# Fitting an antibody to mouse CEACAM5

The site on the Ig-like V-type domain of mouse cell adhesion molecule CEACAM5 poses a mixed chemical problem. Its strands expose both nonpolar and polar side chains, with acidic residues nearby, and a binder must cover this surface while compensating for the water it displaces. The binder here is an antibody Fv.

Target sequence: GESVLLLVHNLPKNLQSLFWYKGVIAEEKSELIQHIIATSSSLPGPAHSGRETVYSNGSLLLQRVMQNDTGFYTLLTMSTDLKDEIAHVQLQ

Starting design: VH: QVQLVQSGAEVKKPGASVKVSCKGSGYNVEVSSIHWVRQAPGQRLEWIGEIELRYGEPKYNQKFKGRVTLTVDISASTAYMELSSLRSEDTAVYYCARSIFHGLLSIWGQGTLVTVSS VL: DVVMTQSPLSLPVTPGEPASISCRSSQSLEYKPGRNELNWYLQKPGQSPQLLIYGATIRLSGVPDRFSGSGSGTDFTLKISRVEAEDVGVYYCMQSYESPYTFGQGTKVEIK

The two are predicted to dock like this:
């Protein structure tokens, strides 16, 4: 039941949006939360549980972690010139 | 930069087939899909289908089922749309568009005019 | 199929005046509170469509802030606070809630 912070290093500097997913595949049904840089606002995705918070540096705080929360998480970033990048983070 | 460059205009007779190519650069295959959308003269945009780049798995608008085939050649970074049994009402500009997440068509090709006439 | 209905279909405007475009869907496009699978595109004369707004309200970088999107469920609006000559073209709403993805009829915005 503790909180974990998932952080990705070397994020692009010109971000418009970022998306966190549960798992290694960034598919819609696995989307946890979207964060819009310009407005500093977040929108829940289909897999959102109410335990997720995204910070301005792109990190994901997951509260009340349970055993079935372990595994990979995927960060998808979209830059202001519409380039995309993917990063994976493992929660042990 | 992400870019999509399509093959040139085609003139076809009814009953023929056409294959339009869409060459991309700067995309990530793990999350990318290529969608195909057409626009007949003076008409609204119409979604034809999509294909995931990594797995090559297509999805089709049922309106076109049996006449359209979507494929991808990952090594050439190129998606293809083939439309068979052409009719005059298939005359349209055909666009490819890239999506990095469900349904968001953020980058579009320049379009390919396909003209079907006798 | 989800039917998307735009109004008006033709919108002549005086430069500097506001414009408003309505888009209605035959079913709700909201799958989570605040998340609507409704997108707006502009097709300028002779060009491919370009994405302006996604998620009903989220403006792409580089799109002028005179463009704003609002609405939820089945009723959505695109507003241009002060129309400029470069805003001329056909505006389409599109739902990406379920396959097949469908577009509205388009709203032709032109200078009168």
């Amino acid at each position: 039941g503790e909180s974990v912070l998932l952080l990705v290093h070397n994020l692009p500097k010109n971000l418009q949006s970022l998306f966190w997913y549960k798992g290694v595949i960034a598919e819609e049904k696995s989307e946890l939360i979207q964060h819009i840089i310009a407005t500093s606002s977040s929108l829940p995705g289909p897999a959102h549980s109410g335990r997720e918070t995204v910070y301005s540096n792109g990190s994901l705080l997951l509260q009340r972690v349970m055993q079935n929360d372990t595994g990979f998480y995927t960060l998808l970033t979209m830059s202001t010139d519409l380039k995309d990048e993917i990063a994976h983070v493992q929660l042990q | 930069q992400v870019q999509l460059v399509q093959s040139g205009a085609e003139v076809k007779k009814p009953g023929a087939s056409v294959k339009v190519s869409c060459k991309g650069s700067g995309y990530n295959v793990e999350v990318s899909s290529i969608h195909w959308v057409r626009q007949a003269p003076g008409q609204r945009l119409e979604w034809i289908g999509e294909i995931e780049l990594r797995y090559g798995e297509p999805k089709y608008n049922q309106k076109f089922k049996g006449r359209v085939t979507l494929t991808v050649d990952i090594s050439a970074s190129t998606a293809y749309m083939e439309l068979s049994s052409l009719r005059s009402e298939d005359t349209a500009v055909y666009y490819c568009a890239r999506s990095i997440f469900h349904g968001l068509l953020s980058i579009w090709g320049q379009g390919t005019l396909v003209t079907v006439s006798s | 199929d989800v039917v998307m209905t735009q109004s008006p279909l033709s919108l002549p405007v005086t430069p500097g005046e506001p414009a408003s475009i309505s888009c209605r869907s035959s079913q709700s496009l909201e799958y989570k509170p605040g998340r609507n699978e409704l997108n707006w595109y502009l097709q300028k004369p002779g060009q491919s469509p370009q994405l302006l707004i996604y998620g009903a309200t989220i403006r792409l970088s580089g799109v002028p802030d005179r463009f704003s999107g609002s609405g939820s469920g089945t009723d959505f609006t695109l507003k241009i606070s002060r129309v400029e000559a470069e805003d001329v073209g056909v505006y389409y709403c599109m739902q990406s809630y379920e396959s097949p993805y469908t577009f509205g009829q388009g709203t032709k915005v032109e200078i009168k």

Every statement about binding rests on a predicted interface score, and the structures too are computed rather than measured. Binder residues are labelled heavy or light and numbered sequentially along each chain. Each mutant is compared with the parent sequence, meaning the best design so far.

## Light CDR2 and heavy CDR3

Problem: How does light S61D, in CDR2, affect the complex?

Solution: Predicted affinity is far lower. Light Ser61 rests against target Thr80 and makes a backbone hydrogen bond to target Gln16. The mutant cannot be placed reliably, so no new contacts are available to explain the loss.

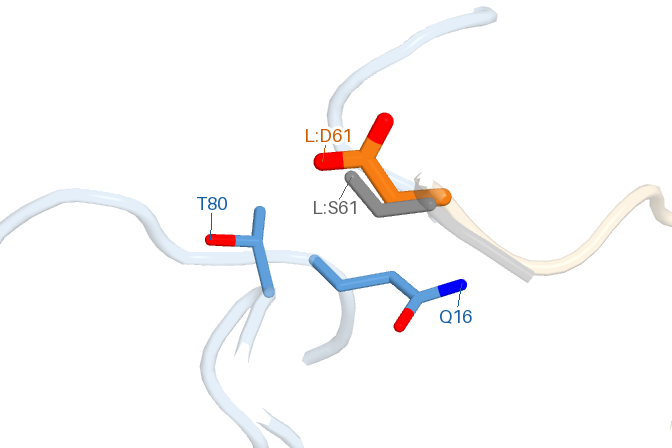
Light S61D with target Gln16 and Thr80, showing the old side chain in gray, the new one in orange and target residues in blue. In every panel, a dashed line is a polar contact in that particular model; the description keeps to bonds found in a majority of the models.

Problem: What follows from heavy F101V, in CDR3?

Solution: The edit is expected to help and enters the parent sequence. Both side chains lie against target Phe19, while light Arg35 loses its packing with target Pro44. Valine may fit the nonpolar surface more comfortably, but the contacts do not establish why.

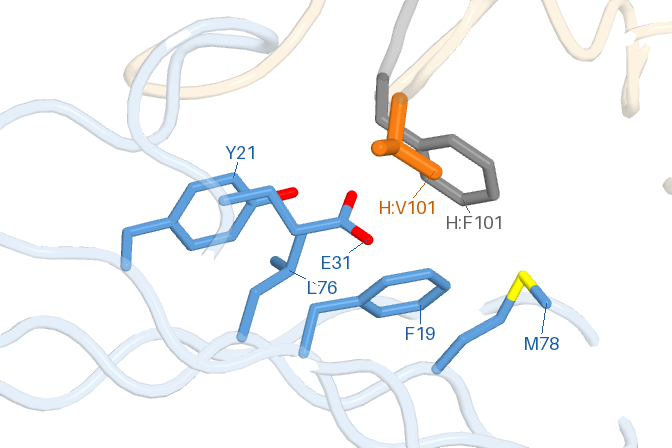
Heavy F101V with target Phe19, Leu76 and Met78.

## The light-chain loops

Problem: What does an amide do in CDR2, as light L60Q?

Solution: It is predicted to destabilize the complex. Leucine's contact with target Leu82 gives way to a hydrogen bond with target Gln16, and light Tyr54 loses its bonds to target Ser17 and Gln34. The new bond probably does not repay these losses.

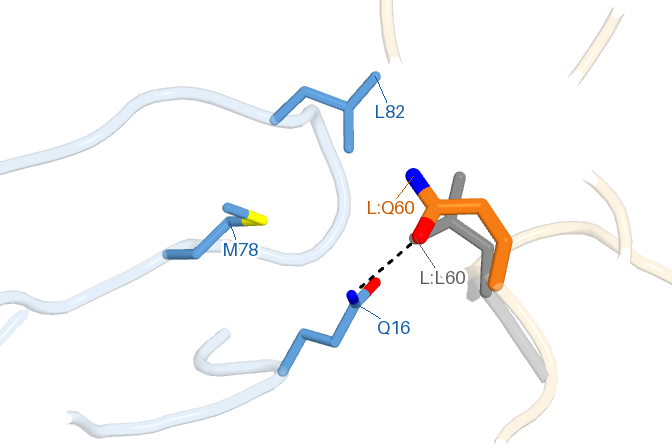
Light L60Q with target Gln16, Met78 and Leu82.

Problem: How does light K32V, in CDR1, compare?

Solution: This mutant is superior by the score and becomes the parent sequence. Lysine lies along target Pro44, Gly45 and Pro46, whereas valine meets only Pro46. Light Ile58 also gains contact with target Leu43. A nonpolar group may suit this proline-rich stretch because it has no charge to keep hydrated.

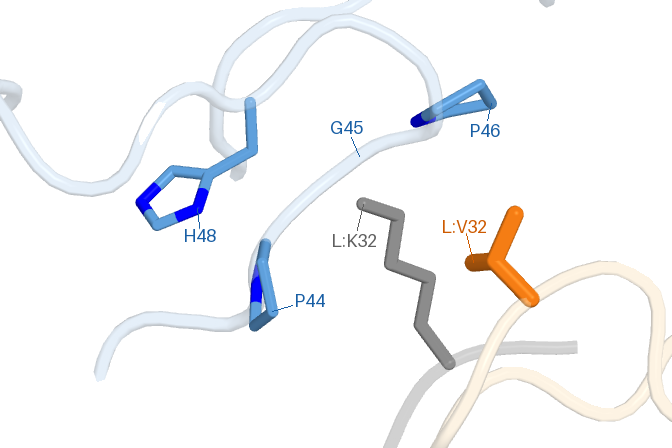
Light K32V with target Pro44, Gly45 and Pro46.

Problem: What is the effect of light I58N, in CDR2?

Solution: Predicted affinity falls steeply. Isoleucine covers target Ile36 and Leu43, but asparagine reaches only Ile36, and light Val32 loses target Pro46. Hydrogen bonds shift elsewhere, yet the likely cost is a polar amide facing a hydrocarbon patch.

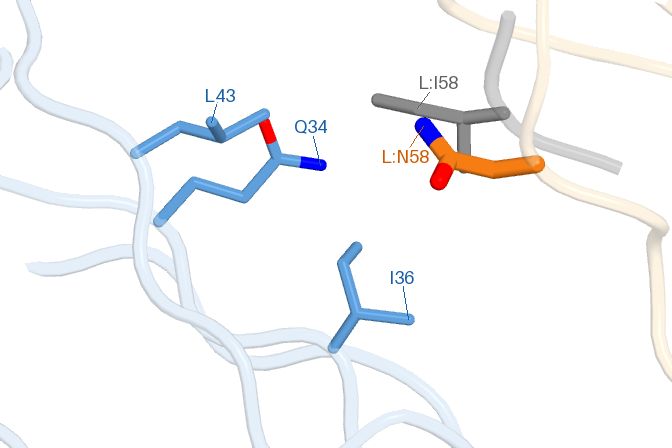
Light I58N with target Gln34, Ile36 and Leu43.

Problem: What happens when light R35N removes a charge from CDR1?

Solution: Predicted affinity is about the same, and arginine stays. The salt bridge to target Glu31 disappears, but asparagine keeps the hydrogen bond to the backbone of target Pro44. A new bond from heavy His102 to target Glu31 may compensate.

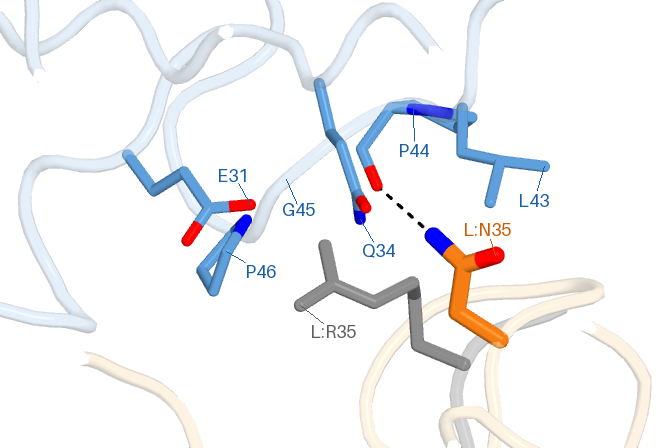
Light R35N with target Glu31 and Pro44.

## Around target Leu82

Problem: Does heavy I107V, in CDR3, change the prediction?

Solution: The score hardly moves, so the parent sequence stands. Either side chain touches target Leu82, suggesting that isoleucine's extra carbon is dispensable.

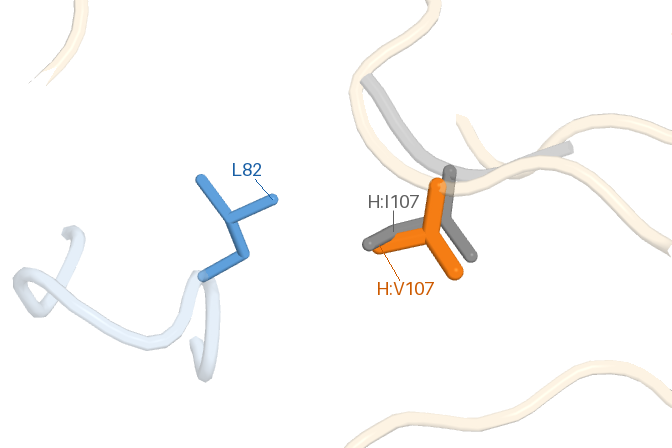
Heavy I107V with target Leu82.

Problem: How does light L60N fare?

Solution: It is expected to hurt. Like glutamine, asparagine trades contact with target Leu82 for a hydrogen bond to target Gln16, and light Tyr54 again loses its bond to target Gln34. Together, the two amides suggest a preference for nonpolar character here.

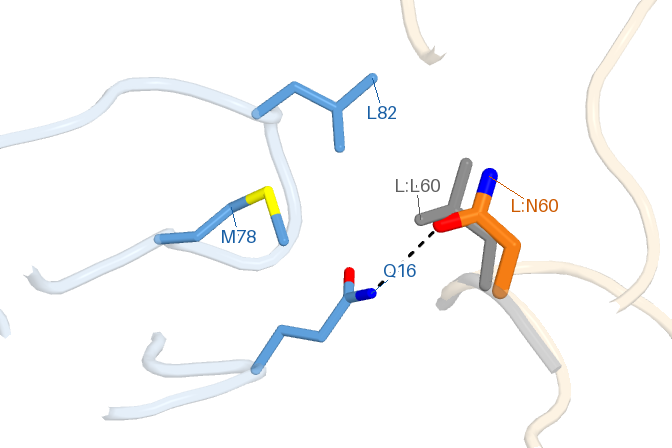
Light L60N with target Gln16, Met78 and Leu82.

## Light CDR1 and the framework

Problem: What comes of light V32I?

Solution: The mutant is about level by the score, and valine is retained. Isoleucine keeps the contact with target Pro46 and adds target Gly45. Either branched nonpolar side chain appears adequate for this stretch.

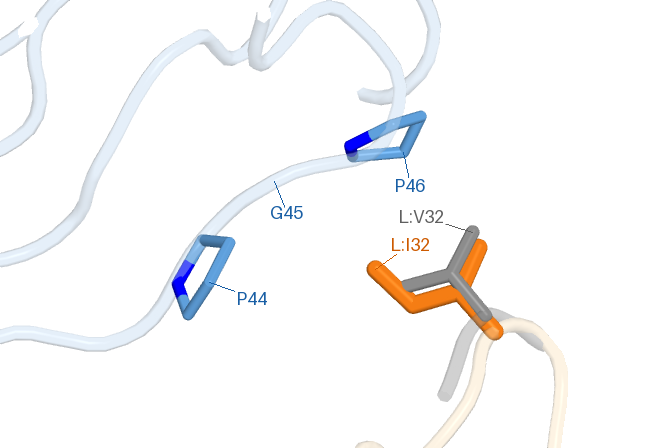
Light V32I with target Pro44, Gly45 and Pro46.

Problem: How does the framework edit light Y54K compare?

Solution: Predicted affinity is lower. Lysine preserves the hydrogen bonds to target Ser17 and Gln34, but light Leu60 loses target Leu82. Tyrosine's rigid ring may support nearby packing in a way that a flexible, charged chain cannot.

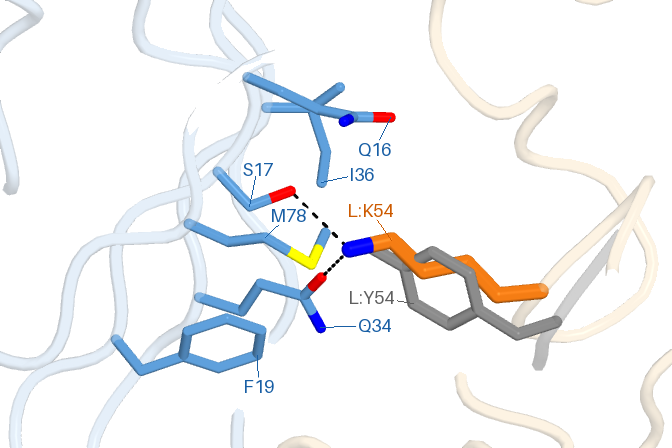
Light Y54K with target Ser17, Gln34 and Met78.

## The middle of heavy CDR3

Problem: What does heavy I100S do?

Solution: Predicted affinity is far higher, and the edit joins the parent sequence. Isoleucine presses against target Leu76, Met78 and Asp84; serine touches only Asp84 and hydrogen-bonds to it. Heavy Val101 gains target Leu76, heavy Ser106 gains target Leu82, and heavy Asn28 bonds to target Glu85, although some light-chain contacts lapse. A small hydroxyl side chain plausibly satisfies the carboxylate while letting the heavy chain settle.

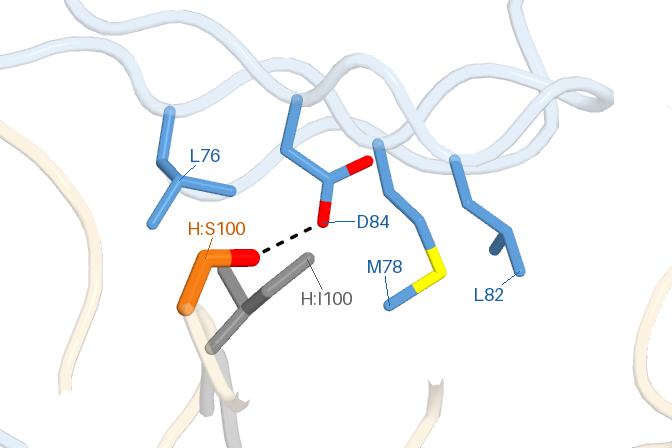
Heavy I100S with target Leu76, Met78 and Asp84.

Problem: What is the result of heavy V101P?

Solution: The mutant is inferior by the score. Valine now contacts target Phe19, Leu76 and Met78, whereas proline only grazes target Tyr21. Leaving that nonpolar cluster is the likely cost, perhaps because proline constrains the loop's backbone.

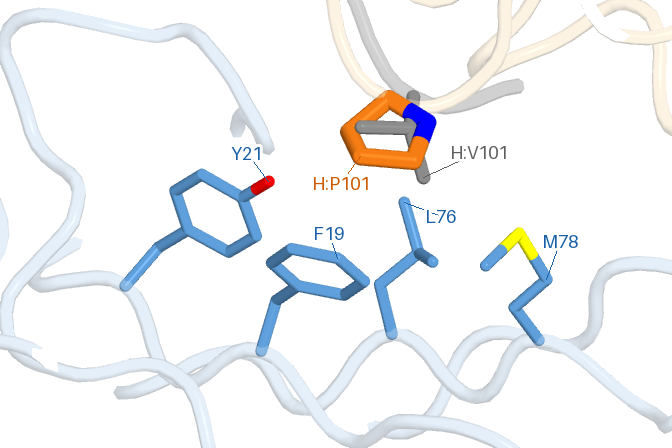
Heavy V101P with target Phe19, Tyr21, Leu76 and Met78.

Problem: How does the complex respond to heavy S100R?

Solution: The edit is predicted to destabilize it greatly. Arginine replaces serine's hydrogen bond to target Asp84 with a salt bridge, bonds to the backbone of target Ser79, and touches target Met78 and Leu82. However, heavy Val2, Asn28 and Ser106 lose contacts. Its bulk may displace them, outweighing the charge pairing.

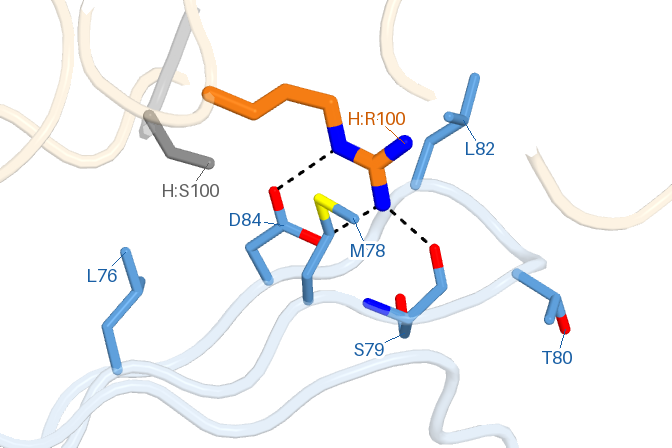
Heavy S100R with target Met78, Ser79, Leu82 and Asp84.

Problem: Where does heavy S100L rank?

Solution: It is far inferior by the score. Leucine lies against target Leu76, Met78 and Asp84, as isoleucine does, but cannot supply serine's hydrogen bond. Heavy Asn28, Val31 and Ser106 lose contacts, again consistent with crowding.

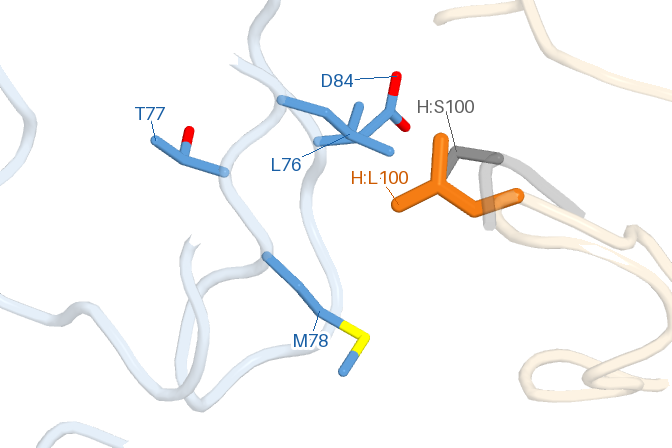
Heavy S100L with target Leu76, Met78 and Asp84.

Problem: What does an aromatic ring do, as heavy S100F?

Solution: It is expected to hurt severely. The ring spreads over target Phe19, Leu76, Thr77, Met78 and Asp84, but serine's hydrogen bond goes, as do the contacts of heavy Asn28 and Ser106. Broader contact at one position can apparently come at the expense of the overall fit.

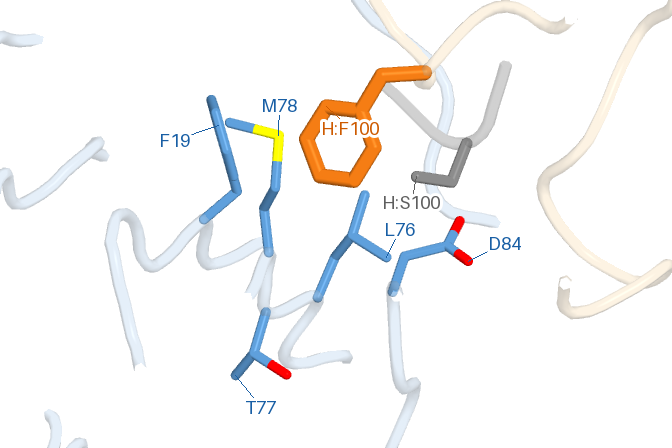
Heavy S100F with target Phe19, Leu76, Met78 and Asp84.

## Around target Glu28

Problem: What follows from heavy H102Y, in CDR3?

Solution: Predicted affinity drops. Tyrosine keeps histidine's contact with target Glu28 and adds hydrogen bonds to target Tyr21 and Glu31. Meanwhile, light Arg35 loses its bonds to target Gln34 and the backbone of target Leu43 and Pro44. The larger ring may disturb that network.

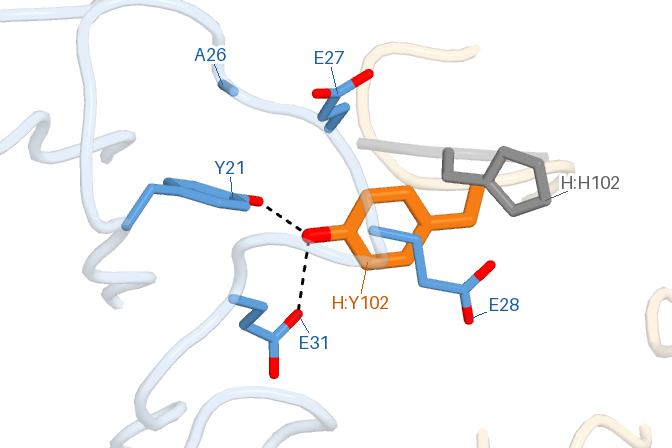
Heavy H102Y with target Tyr21, Glu28 and Glu31.

Problem: What happens when light E37K reverses a charge in CDR1?

Solution: Predicted stability is essentially unchanged, and the edit is not kept. Glutamate sits near the like charge of target Glu28, while lysine forms a salt bridge with it. The contacts do not explain the tie, though water may screen both interactions.

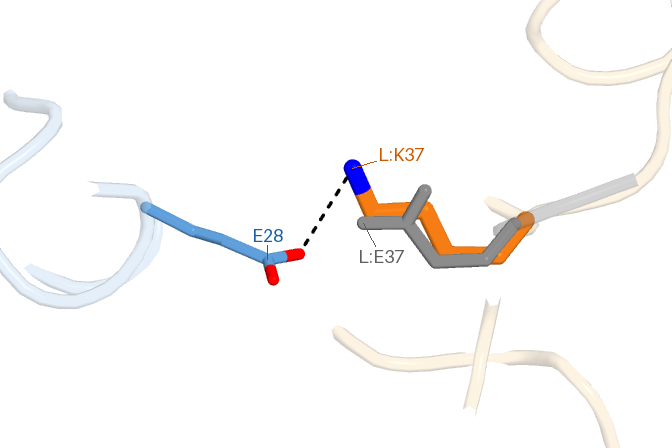
Light E37K with target Glu28.

Problem: How does light Y31H, in CDR1, compare?

Solution: It scores about the same, leaving the parent sequence in place. Tyrosine leans on target Glu28 and Pro46; histidine instead hydrogen-bonds to Glu28. Heavy His102 also gains a bond to target Glu28 while light Arg35 loses hydrogen bonds, so the changes may cancel.

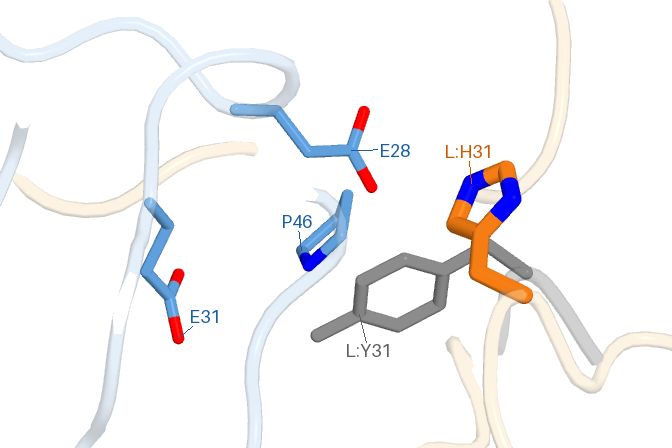
Light Y31H with target Glu28, Glu31 and Pro46.

## The whole interface

The best design carries heavy F101V, light K32V and heavy I100S. Its predicted affinity is far higher than that of the start, and its interface is modelled with confidence.

Final design: VH: QVQLVQSGAEVKKPGASVKVSCKGSGYNVEVSSIHWVRQAPGQRLEWIGEIELRYGEPKYNQKFKGRVTLTVDISASTAYMELSSLRSEDTAVYYCARSSVHGLLSIWGQGTLVTVSS VL: DVVMTQSPLSLPVTPGEPASISCRSSQSLEYVPGRNELNWYLQKPGQSPQLLIYGATIRLSGVPDRFSGSGSGTDFTLKISRVEAEDVGVYYCMQSYESPYTFGQGTKVEIK

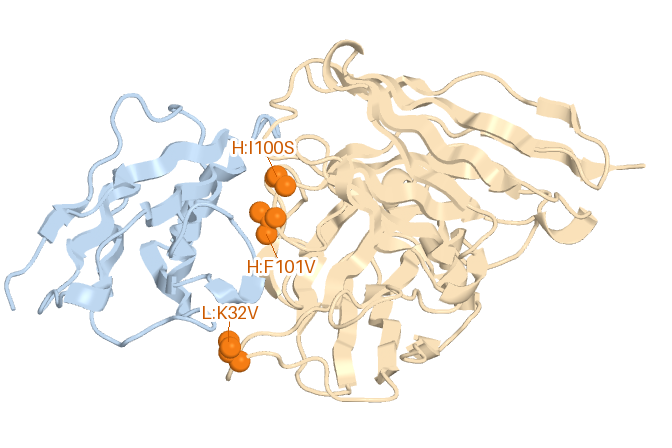
The final complex, with the target pale blue, the binder pale orange and side chains that differ from the start as orange spheres.

In heavy CDR3, the predictions favor a small hydrogen-bond donor at position 100, facing target Asp84, and a compact nonpolar side chain at 101, against target Phe19, Leu76 and Met78. Serine and valine fill these roles, with histidine preferred to tyrosine at heavy 102. Heavy Arg98 also pairs with target Asp84, although no mutant tests it.

In the light chain, they favor valine or isoleucine at 32 beside target Pro46, tyrosine at 54 by target Met78, isoleucine at 58 against target Ile36, and serine at 61 by target Gln16 and Thr80. Light Leu60 outranks both amides, though its contact with target Leu82 is absent from the final model. Light 31, 35 and 37 and heavy 107 tolerate the edits tried.

The predictions argue against bulk at heavy 100, phenylalanine or proline at heavy 101, amides at light 58 and 60, lysine at light 32 and 54, and aspartate at light 61. An added salt bridge or hydrogen bond does not by itself promise higher predicted affinity: this target appears to favor side chains that fit their own patch while leaving room for their neighbors.